Side-chain swaps in a minibinder for beta-hydroxyacyl-ACP dehydratase

The target is beta-hydroxyacyl-ACP dehydratase from Hyphomicrobiales.

Target sequence: MRLEYFQMLDGIERLDTAGSICAIASVPAASSVFEGHFPGHPIVPGVLLLETMAQASGYMLLALDGFRRMPFFAKATEVNFRSFVRPGDRLSIEAERVHDGSGYVVTRGTIRRGGARVCDAQMMFRLVAFPSPELERHVRSEGVRLSFLSPAEASDG

Starting minibinder sequence: SSPMEEFINKTVSALFFVKQLASMLNSGEKEEVVRNILLNHYSKKEDAEELEIYIEILKRTFPNTELSRKVTKIIEELVKELKS

Predicted structure:
Amino acid sequence: MRLEYFQMLDGIERLDTAGSICAIASVPAASSVFEGHFPGHPIVPGVLLLETMAQASGYMLLALDGFRRMPFFAKATEVNFRSFVRPGDRLSIEAERVHDGSGYVVTRGTIRRGGARVCDAQMMFRLVAFPSPELERHVRSEGVRLSFLSPAEASDG
Amino acid sequence: SSPMEEFINKTVSALFFVKQLASMLNSGEKEEVVRNILLNHYSKKEDAEELEIYIEILKRTFPNTELSRKVTKIIEELVKELKS
């Protein structure tokens, strides 16, 4: 996680075109995020764990759609926080597509630490046209950085 | 839905959208381009209230960096424009 850049994911380990992704993240040892949450007991806020699963879902949905449309987060349901996540934790983030509707998609996300589930949620995204060609090019280049989109696919915008 | 669910959903919606704009600025994209993307997505006067919530979330959730200040500044300028 690079919280100063709003980047929750460190990389993509696996992307299955049938509709699943496995990503990784390491929680930083220090951040101003932990100063207020909580003094003497640093814990990753639950909304940042949801954002982490949402970013993994977003990259999966972009890849499955051939970067034709951009996913926008609509809501989360069935949100479960099972154990605390702390500085230095190494996380695996799994997401799967569970429903493909007309202009929307539902995913299920899970974060694990050492094989144990620390949180999970169902999330809904709207798929819409990219608001600009600049954003589309940027999103494709981010796919290359995370090592799941080739340079040729990144330029196909 | 409960007030907690509404807060969570608004927060993640804000973080998910703003992350893309911040990432563009960090890659060297012009502030004008990022502002125009915001204008295409947030163009109504009532959108100003949603954008003010985004500013609050940014300040509470992420480190106060040059990047977060750039994103916040762009959103603040749009709020002023929408209210004028």

All structures and binding changes described here are computer predictions, not laboratory measurements.

1. What does K19L do in the binder's first helix? The swap is predicted to be tolerated, with no real change, and the starting design remains the running best. Lys19 lies against the target's Phe6 and Gln55 and hydrogen-bonds to its Tyr59. Leucine keeps Phe6 and trades the others for Glu51, which suggests that a greasy side chain can make up for the lost polar link.

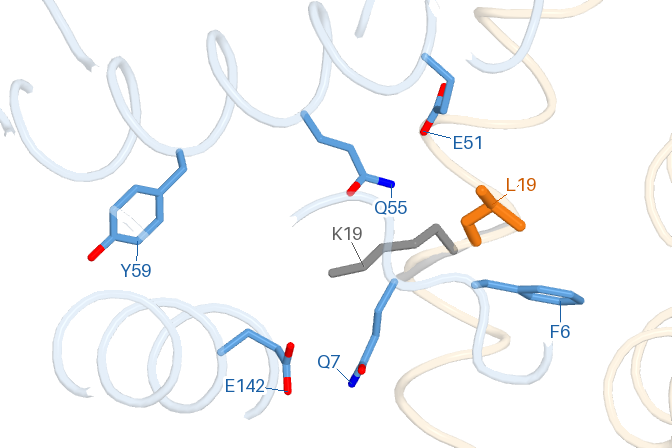
K19L, with the old side chain gray, the new one orange, and target residues including Phe6, Glu51, Gln55 and Tyr59 blue. Throughout, dashed lines are the polar contacts of just the one model drawn; the description keeps to bonds found in a majority of the models.

2. How do I8V and L58A fare together? The pair is predicted to be severely damaging and is dropped. Ile8, in the binder's first helix, only grazes the target's Val47 and Leu50, while Leu58, in the third, rests on target Phe6. With both shortened, the binder cannot be placed reliably on the target. Lost hydrophobic bulk may be the cause, but neither swap can be singled out.

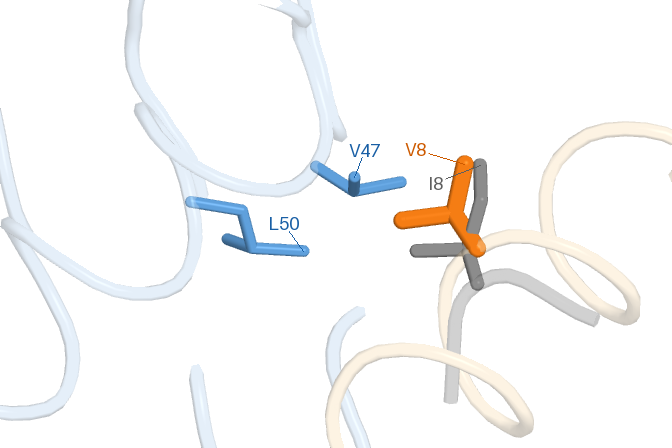
I8V beside the target's Val47 and Leu50.

3. What comes of F7L, in the first helix? It is computed to be favorable and joins the running best. Neither phenylalanine nor leucine at binder position 7 touches the target consistently, so the contacts do not explain the gain.

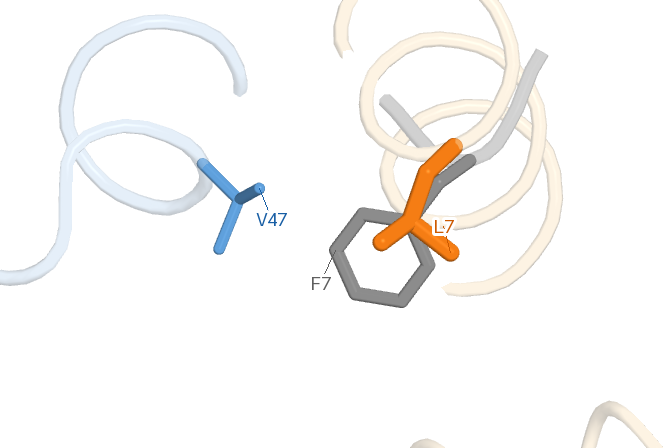
F7L, with the target's Val47.

4. What happens with P63A, in the loop after the binder's third helix? This round is computed to be strongly unfavorable, so proline stays. In the running best, Pro63 sits against the target's Ser32 and hydrogen-bonds to it through the backbone; alanine only brushes that serine. The binder's Ser68 also leaves target Phe6. Proline's ring restricts the backbone and plausibly holds this loop in a shape that fits.

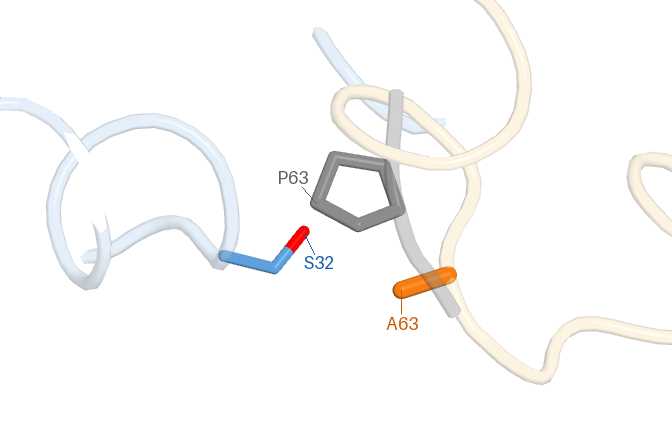
P63A next to the target's Ser32.

5. How does K19R compare with the running best? It is predicted to be highly damaging and is not kept. Lys19 here touches the target's Phe6 and Gln55. Arginine keeps both, along with the positive charge, and adds a hydrogen bond to target Tyr59, while the binder's Leu58 slips off Phe6. These contacts hardly account for so large a drop, and they show that an added hydrogen bond need not improve a design.

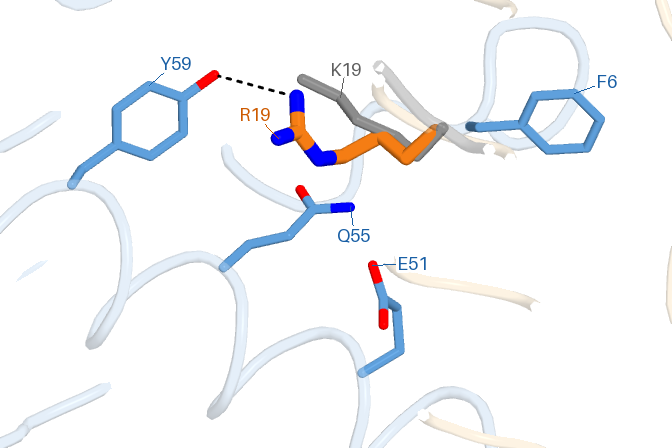
K19R among the target's Phe6, Glu51, Gln55 and Tyr59.

6. What about F16W with K19V, a helical turn apart? Together they are computed to be very unfavorable, and both are discarded. The binder's Phe16 nestles among the target's Ala54, Gly58, Phe72, Phe73 and Phe125, with a backbone hydrogen bond to Glu51. Tryptophan keeps all this and also reaches Gln55 and Pro71. Val19 holds target Phe6 but exchanges Gln55 for Glu51. The larger ring may crowd the site, or valine may suit the helix poorly; this round cannot separate the two.

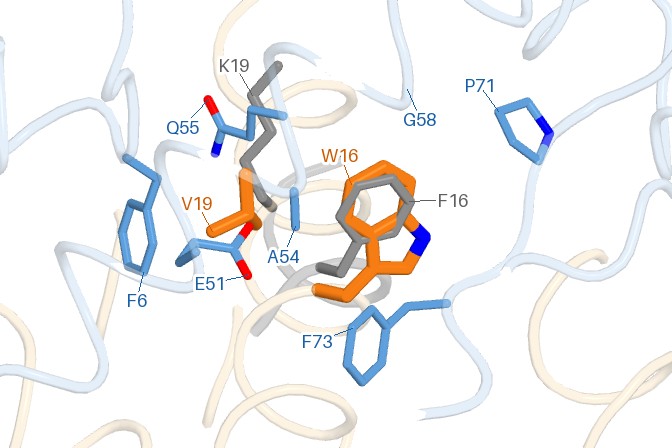
F16W and K19V, with target residues including Phe6, Glu51, Ala54, Gln55 and Phe73.

7. What follows from combining Q20F in the first helix with H41Y in the second? The combination is predicted to be advantageous, and both swaps enter the running best. Gln20 meets the target's Met70, and phenylalanine extends that contact to Val139. His41 meets the target's Phe72, and tyrosine adds Pro131, which the binder's Ile37 now touches too. Fuller coverage of these nonpolar residues is a likely reason, though the credit belongs to the pair.

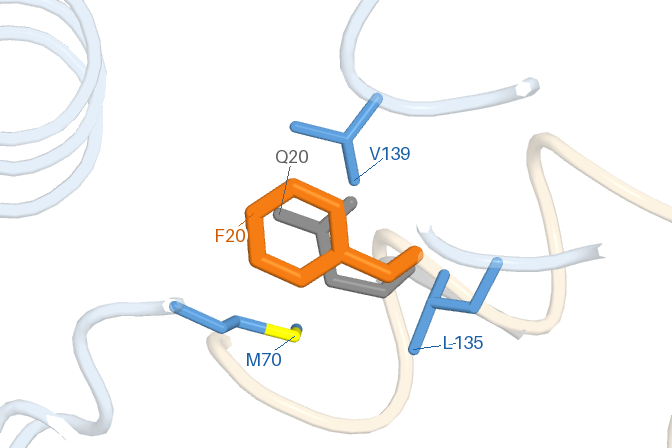
Q20F with the target's Met70, Leu135 and Val139.

8. What is the effect of L58W in the third helix? A large, damaging effect is predicted, so leucine is retained. Both side chains lie against the target's Phe6, but with tryptophan the binder's first helix loses contacts: Val12 with target Val47, Leu15 with Glu51, and Phe16 with Phe72. The bulky ring may shift how the helices sit on the target. Since the pair containing L58A also fared badly, a medium size may suit this position.

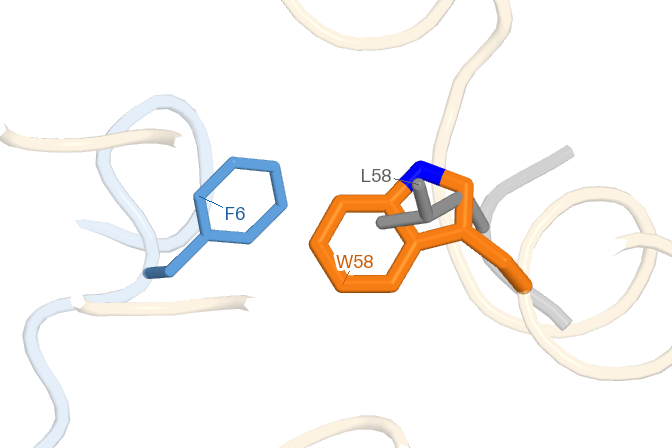
L58W beside the target's Phe6.

9. Where does K19I leave the design? The swap is computed to be unfavorable, though less so than arginine, and Lys19 stays. Isoleucine keeps the target's Phe6 and gains Met8 and Glu51, but gives up Gln55 and the hydrogen bond to Tyr59. The neighboring binder residue Val18 also loses Phe6. Leucine lost the same hydrogen bond without penalty, so shape is a likelier cause: isoleucine, like valine, branches close to the backbone, which helices accommodate less readily.

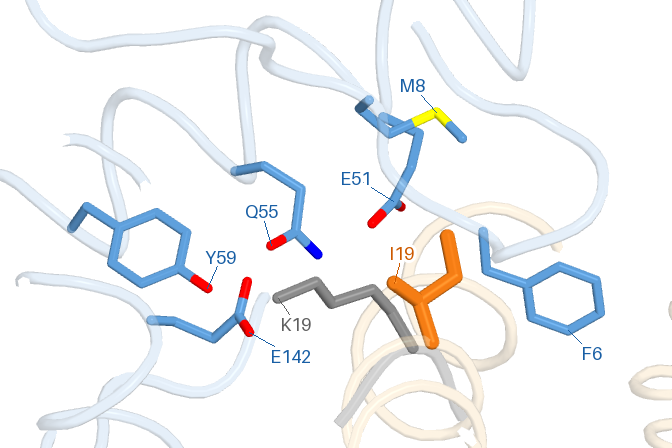
K19I with target residues including Phe6, Met8, Glu51, Gln55 and Tyr59.

10. Does Y41I make a difference in the second helix? It is predicted to be tolerated, leaving things about level, and the running best keeps tyrosine. Tyr41 spans the target's Phe72 and Pro131, whereas isoleucine reaches only Pro131. An aromatic ring therefore seems optional here. That hints that position 20 mattered more in round 7, although Q20F is not tested alone.

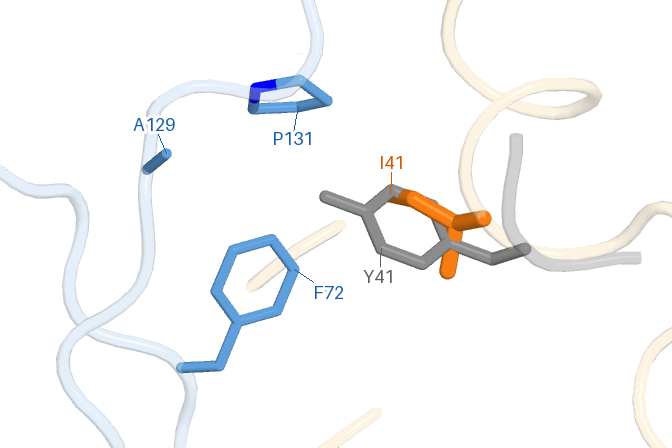
Y41I near the target's Phe72, Ala129 and Pro131.

11. How does F20L turn out? It is computed to be sharply unfavorable, and Phe20 is kept. The binder's ring bridges the target's Met70 and Val139. Leucine holds Met70 but meets Phe72 and Leu135 in place of Val139, and the binder's Ser13 loses its hydrogen bond to the backbone of target Phe73. Hydrophobicity alone appears insufficient: phenylalanine may supply a reach toward Val139 that both leucine and glutamine lack.

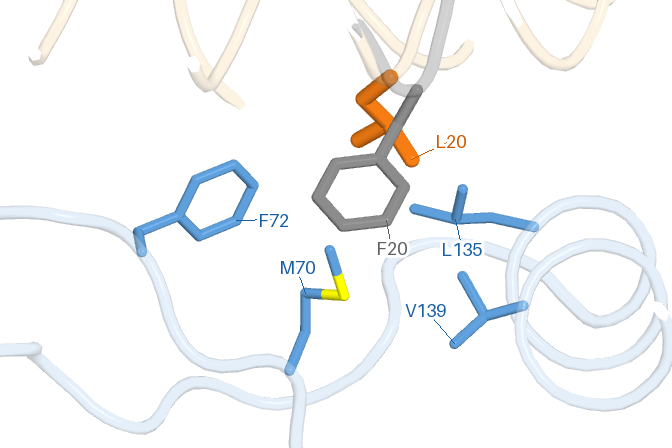
F20L among the target's Met70, Phe72, Leu135 and Val139.

12. What do F62W, in the loop, and L67R, in the fourth helix, do jointly? The prediction is that they are heavily damaging, so neither is carried forward. The binder's Phe62 fits among the target's Leu3, Phe6, Val33 and Leu48, but tryptophan retains only Phe6. Arg67 still lies against target Tyr5, as Leu67 does. The lost contacts point to a poor fit for tryptophan, yet the new charge at position 67 could also contribute.

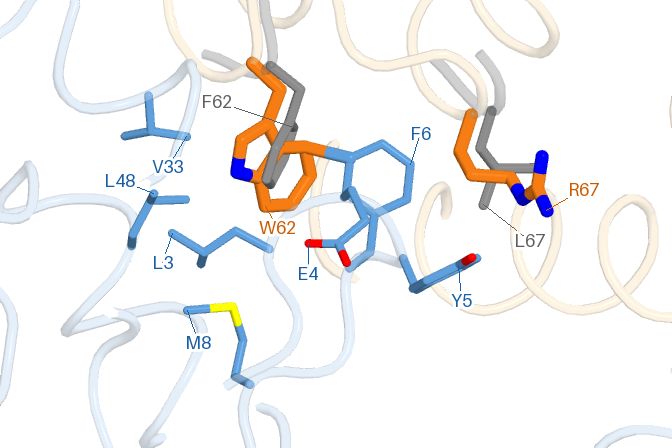
F62W and L67R, with target residues including Leu3, Tyr5, Phe6, Val33 and Leu48.

13. What results from A22L in the first helix? The outcome is computed to be strongly unfavorable, and alanine remains. Ala22 sits against the target's Phe6, while leucine meets Tyr5 instead. The binder's Tyr41 gains a hydrogen bond to the backbone of target Ala129, but its Pro63 loses the one to Ser32, and its Phe16 leaves Phe72. There is probably room for only a small side chain beside Phe6.

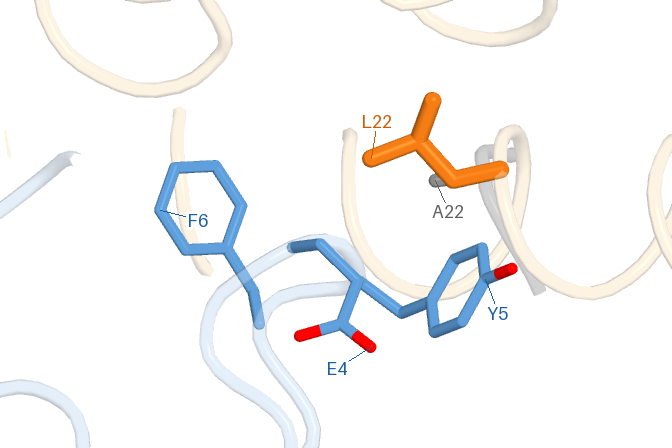
A22L beside the target's Glu4, Tyr5 and Phe6.

14. How does the binder respond to F17V plus F62D? Predicted to be severely damaging, these swaps are set aside. Phe17, in the first helix, rests on the target's Phe72, and Phe62 occupies the patch formed by target Leu3, Phe6, Val33 and Leu48. Once both rings are gone, no dependable bound arrangement emerges. Valine offers less surface, and aspartate would be costly to bury among nonpolar groups, so either or both could be responsible.

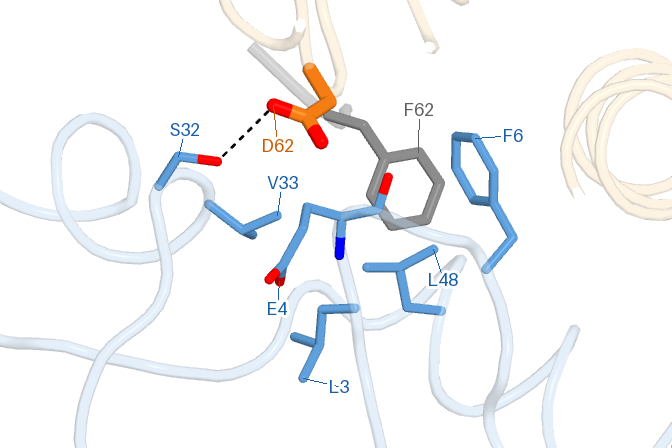
F62D with target residues including Leu3, Phe6, Val33 and Leu48.

15. What does Y54F change in the third helix? Removing this hydroxyl is predicted to be advantageous, and the swap joins the running best. Neither ring makes lasting contact with the target. Elsewhere, binder residues Ser13, Phe16 and Phe20 gain the target's Phe73, Gln55 and Leu62, respectively, while Ile8 and Val12 lose Val47 and Phe16 loses Phe72. The effect is presumably indirect, perhaps through packing within the binder; the contacts do not settle it.

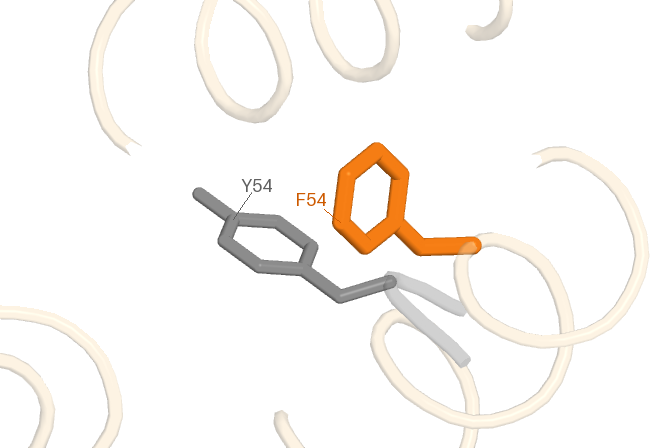
Y54F, with no target residue close enough to be drawn.

The best design overall carries F7L, Q20F, H41Y and Y54F. It is computed to be far more favorable than the start, with a confidently modelled interface.

Final minibinder sequence: SSPMEELINKTVSALFFVKFLASMLNSGEKEEVVRNILLNYYSKKEDAEELEIFIEILKRTFPNTELSRKVTKIIEELVKELKS

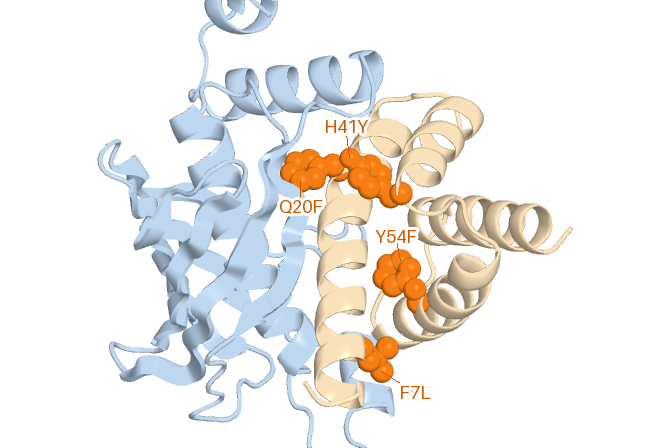
The whole final complex, with the target pale blue, the binder pale orange and side chains that differ from the start as orange spheres.

The predictions favor a binder whose first helix lays well-fitted nonpolar side chains along this target. Phe16 sits by the target's Ala54, Gly58, Phe73 and Phe125, Phe17 covers Met70 and Phe72, and Phe20 spans Leu62, Met70 and Val139. The evidence for phenylalanine is most direct at position 20, since 16 and 17 are changed only in pairs. Binder position 41, near target Pro131, accepts tyrosine or isoleucine.

Around the target's Phe6, the predictions favor a small alanine at binder position 22, leucine at 58 and phenylalanine at 62 (also changed only in pairs), followed by proline at 63. Position 19 does best with lysine or leucine; in the final model, Lys19 hydrogen-bonds to target Tyr59 and forms a salt bridge with Glu142. Away from direct contact, leucine at 7 and phenylalanine at 54 are preferred.

The choices to avoid are extra bulk at 22 or 58, leucine at 20, alanine at 63, and arginine or isoleucine at 19. Tryptophan at 16 or 62 and aspartate at 62 are also suspect. For predicted binding to this target, fit appears to matter more than added size or an extra hydrogen bond.